Client: Which surface of the target does this minibinder cover?

Consultant: It covers a patch of strands, including the C-terminal one, along with a neighbouring helix and loops, on a DUF4377 domain-containing protein from Aliidiomarina soli. All structures and binding outcomes here are computed, and none comes from an experiment.

Client: The target sequence is: MSRHIKRMCFSLVFILAGCNSSENDEIDNAQVYQVEVAAKPTYAEPGTMHVNTLYVIATGLDGPDVRAGAITGFNHRFGSSYRLEIRRYPSTSSNEADYVHELVQVLEENEDPAGTVYEYPQVTLVDEPVYVNSQGSYMMGPYPFLCGEGVDCDTLVEMNQSGGVVRIELTLTGGDIPVTLTDWD

The starting binder is: MERINELNRRAQNPETSPEEKIKAVRELIELLKELAEEGKISSKELRKQAKKVKSLLRLLEVLDPNSKKYVEIFRAAIEELKRRYGKPTSEAEQ

How do they meet?

Consultant: Mostly through the binder's third helix. Its S55 rests against target G164 and shares a backbone hydrogen bond with V165, which binder L59 also touches. Binder K54 and R58 form salt bridges with the target's last residue, D185, while binder K48 pairs with target E158.

Client: What happens with R58E and V62S?

Consultant: Predicted binding is greatly reduced. Binder R58 lies across target V165 and V166 and holds D185 by a salt bridge and a hydrogen bond to its backbone, while binder V62 touches target Q122. The candidate has no reliable placement. Glutamate may repel D185, though the two edits cannot be separated.

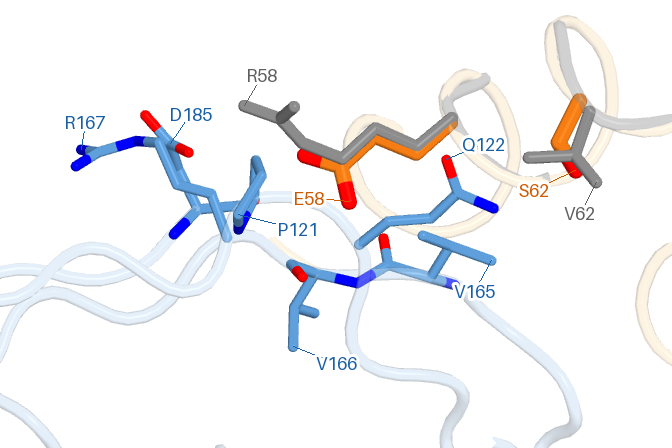
R58E and V62S overlaid on the earlier pose near target Q122, V165 and D185, with old side chains gray, new ones orange and target residues blue. The close-ups each come from a single predicted structure, whose polar contacts are dashed; the description keeps to bonds found in a majority of the models.

Client: And K54I with V62K?

Consultant: This pair is predicted to strengthen binding, and it becomes the baseline. Binder position 54 trades its salt bridge with target D185 for simple packing. Position 62 leaves target Q122 for a salt bridge with E45 and a hydrogen bond to T124. Lysine plausibly reaches polar partners that valine cannot, but either edit could contribute.

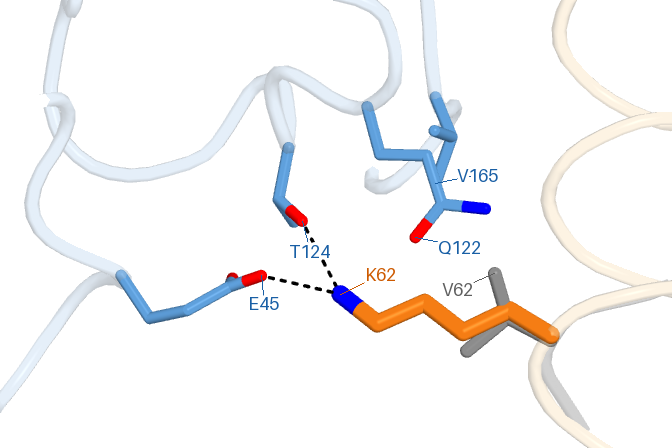
V62K with target E45, Q122, T124 and V165.

Client: What about K48L and R75P?

Consultant: They are predicted to be very damaging. In the baseline, binder K48 touches target T155 and pairs with E158, while R75, on the binder's fourth helix, pairs with target D185. The new pose is uncertain, but neither replacement can form a salt bridge, and proline probably disrupts its helix.

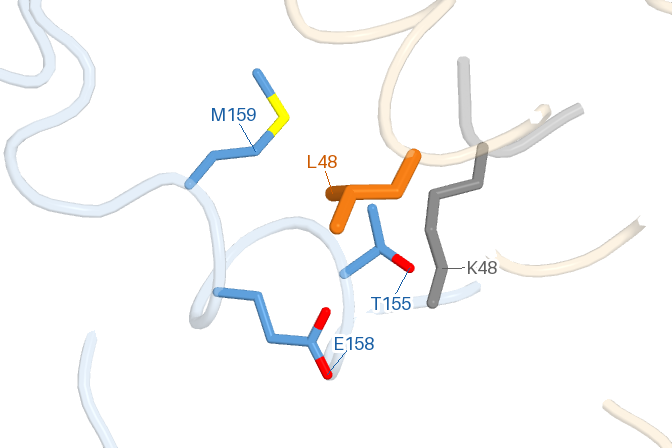
K48L with target T155, E158 and M159.

Client: How do Q12R and S55V fare?

Consultant: Predicted binding is sharply reduced. Q12, on the binder's first helix, normally touches target S162, and binder S55 sits against target G164. No dependable complex emerges. I suspect branched valine crowds the close approach needed for the backbone hydrogen bond to target V165.

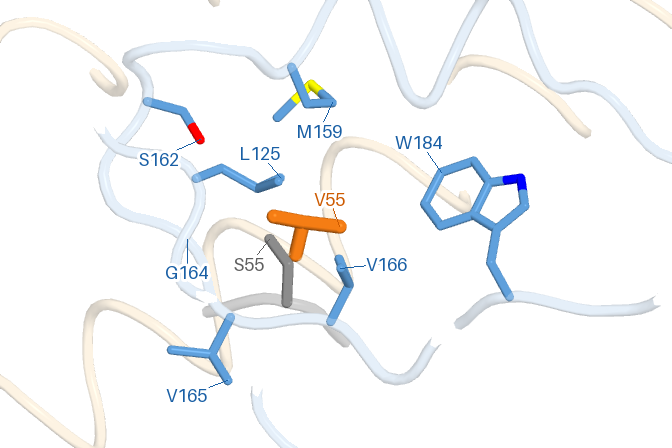
S55V with target S162, G164, V165 and V166.

Client: Suppose S55V comes with L59V instead?

Consultant: That too is predicted to weaken binding severely. The binder cannot be placed with confidence, and shortening L59 may cost its contact with target V165. The shared edit suggests that position 55 needs a small residue, although S55V never appears alone.

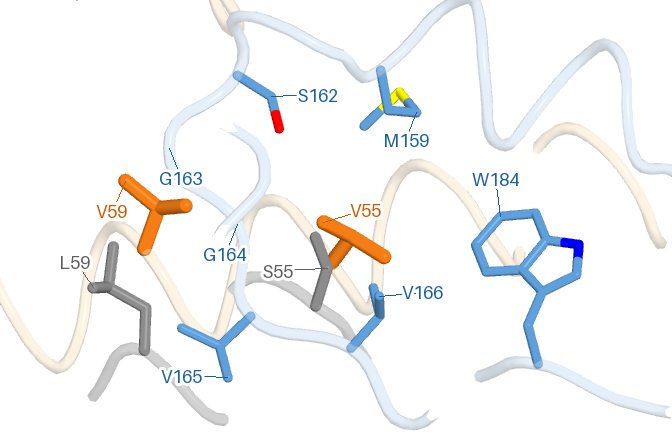
S55V and L59V with target G163, G164 and V165.

Client: What do I54L and L59I do?

Consultant: They are predicted to be highly damaging. Binder I54 rests against target D185 and binder L59 against target V165, whereas the candidate finds no convincing position. Size and hydrophobicity hardly change, so side-chain branching may matter, but the contacts do not settle it.

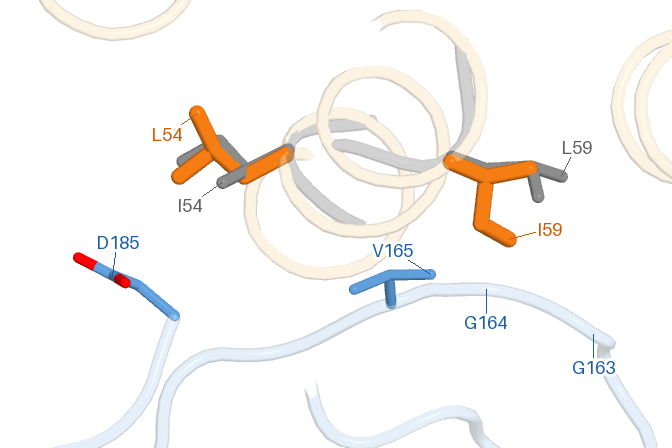
I54L and L59I overlaid on the earlier pose near target G164, V165 and D185.

Client: And K48Y with K51Y?

Consultant: Predicted binding is much reduced. Binder Y48 still touches target T155 and E158, but without the salt bridge. Binder K51 touches target W184 and hydrogen-bonds to its backbone; Y51 loses that bond and spreads over T155, M159, W184 and D185. Elsewhere, binder R47 gains a salt bridge with target D152, binder Q12 leaves target S162, and binder E79 approaches the like-charged target D185. The broader packing apparently cannot offset the losses and repulsion.

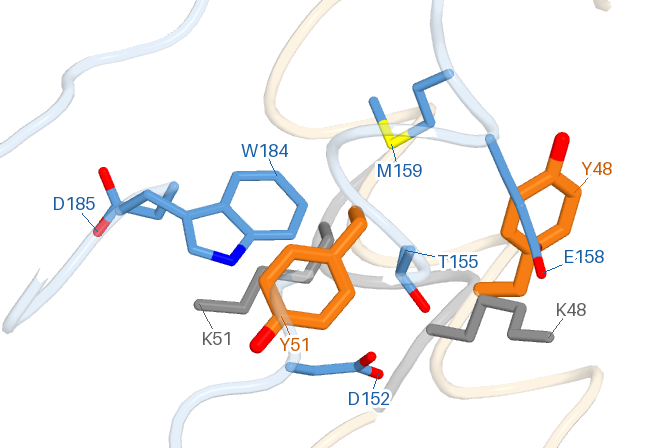
K48Y and K51Y with target T155, E158, M159, W184 and D185.

Client: What comes of K62D and R75K?

Consultant: The pair is predicted to weaken binding greatly, and its pose is unresolved. Aspartate at binder position 62 would face target E45 with a like charge where lysine makes a salt bridge. R75K stays positive but may reach target D185 less well.

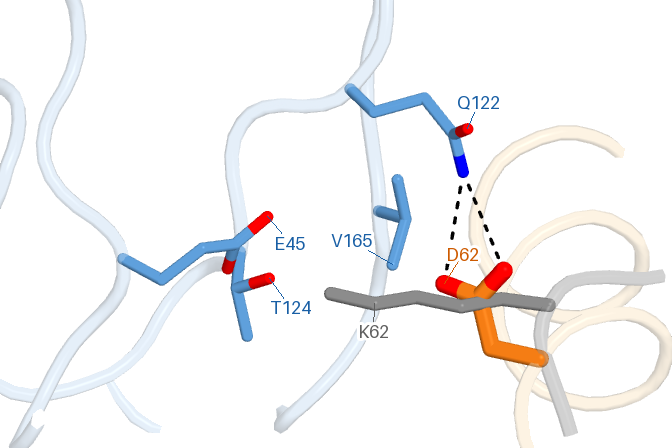
K62D with target E45, Q122 and T124.

Client: How about R58S and L59Q?

Consultant: Predicted binding is heavily reduced, with no trustworthy arrangement of the chains. Serine is probably too short to replace binder R58's bonds to target D185, and glutamine puts a polar group where leucine covers target V165.

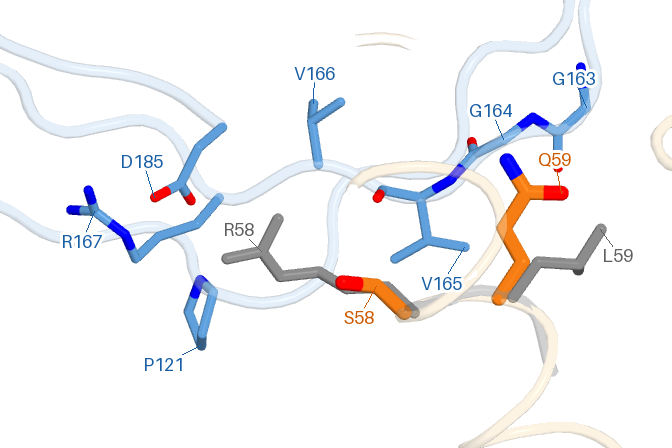
R58S and L59Q overlaid on the earlier pose near target V165, V166 and D185.

Client: And the candidate with K52Y and R75Q?

Consultant: Its predicted binding is reduced, though less drastically. Binder Y52 keeps lysine's contact with target M159 and adds a hydrogen bond to E158. Binder Q75, however, loses the salt bridge to target D185 and has no lasting contact. That loss seems to outweigh the new bond.

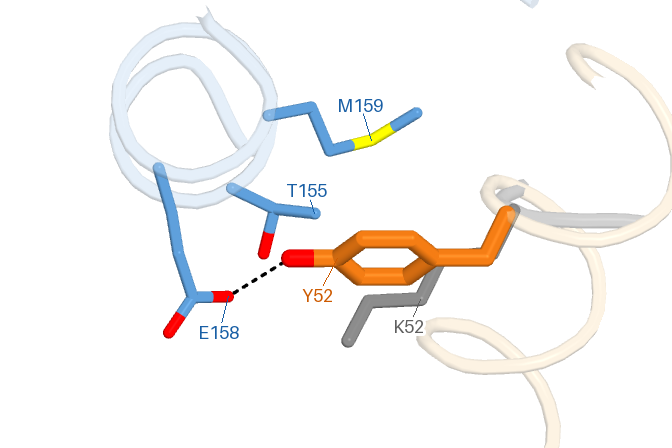
K52Y with target T155, E158 and M159.

Client: What about I54A with R75Y?

Consultant: Together they are predicted to be very damaging. Both original binder residues contact target D185, but A54 only grazes target V165, and Y75 finds no stable partner on the target. Leaving D185 less supported is a likely cause.

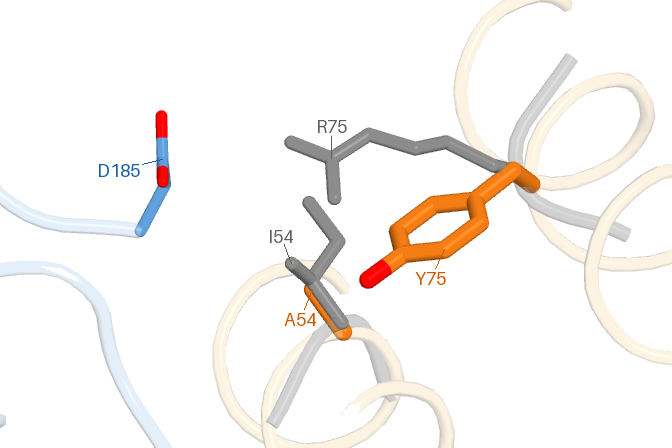
I54A and R75Y with target D185.

Client: How do R58I and L59K compare with the baseline?

Consultant: They are predicted to weaken binding substantially, and the docking is unreliable. Isoleucine cannot reproduce arginine's polar bonds to target D185. Moving the positive charge to binder position 59 does not compensate, perhaps because it would face the target's hydrophobic V165.

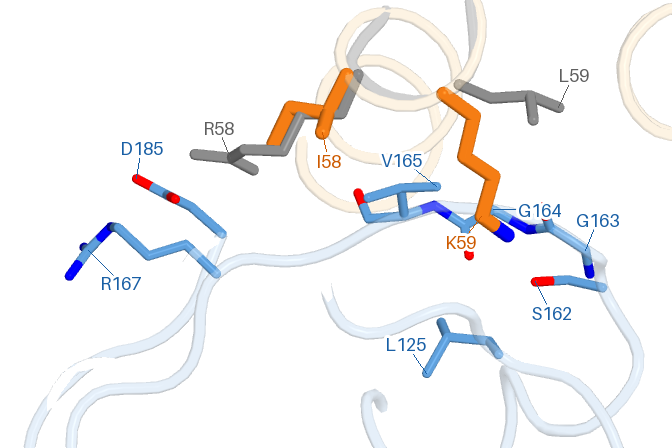
R58I and L59K overlaid on the earlier pose near target V165, R167 and D185.

Client: And R58Y with L59N?

Consultant: Again predicted binding is greatly reduced, without a credible pose. Tyrosine offers bulk but no charge for target D185, while asparagine is presumably a poorer partner than leucine for target V165.

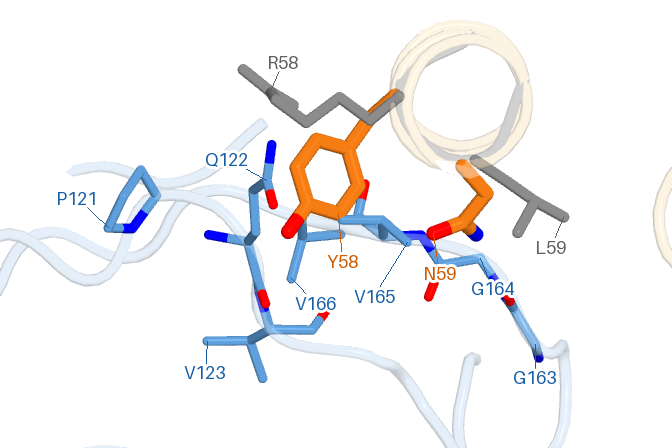
R58Y and L59N overlaid on the earlier pose near target Q122, G164, V165 and V166.

Client: What happens with K51L and L56Y?

Consultant: Predicted binding is improved, and both edits join the baseline. Binder L51 gives up lysine's hydrogen bond to the target W184 backbone but nestles against W184 and D185. Leucine may suit that aromatic neighbour. Binder position 56 has no persistent target contact before or after, so the contacts cannot explain any part it plays.

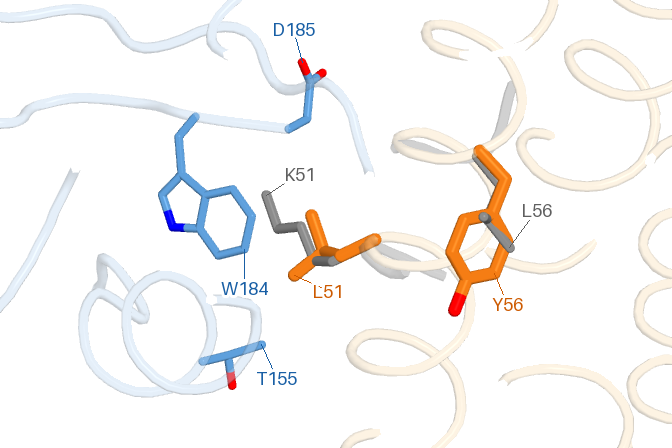
K51L and L56Y with target T155, W184 and D185.

Client: And Q12M with L59F?

Consultant: These are predicted to be strongly damaging. Binder M12 keeps the contact with target S162 and adds G163, and binder F59 still touches target V165. Yet binder R75 loses its salt bridge to target D185, possibly because the new side chains shift how the helices sit.

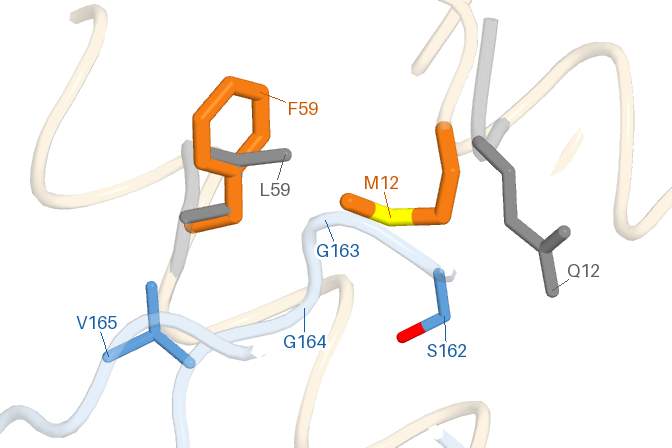
Q12M and L59F with target S162, G163, G164 and V165.

Client: Which design is best overall?

Consultant: The one carrying K51L, K54I, L56Y and V62K. Its predicted binding is greatly improved over the start, and its interface is modelled with confidence. Its sequence is: MERINELNRRAQNPETSPEEKIKAVRELIELLKELAEEGKISSKELRKQALKVISYLRLLEKLDPNSKKYVEIFRAAIEELKRRYGKPTSEAEQ

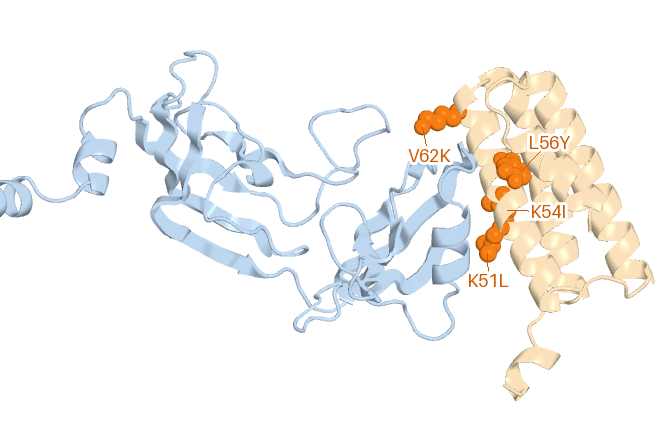
The whole final complex, with the target pale blue, the binder pale orange and side chains that differ from the start as orange spheres.

Client: So what does this target want from a binder?

Consultant: The predictions favor a close fit at target G164 and V165, surrounded by positive charges. In the centre, that means a small serine at binder position 55 and leucine at 59. Around them, binder R58 and R75 pair with target D185, binder K48 with target E158, and binder K62 with target E45. Binder L51, K52 and Q12 add packing against target W184, M159 and S162, respectively.

Because the edits come in pairs, these individual preferences are inferences. Still, the predictions argue against removing or reversing those salt-bridging charges, trading them for aromatic bulk, putting proline in a helix, branching position 55, or changing the shape or polarity of L59.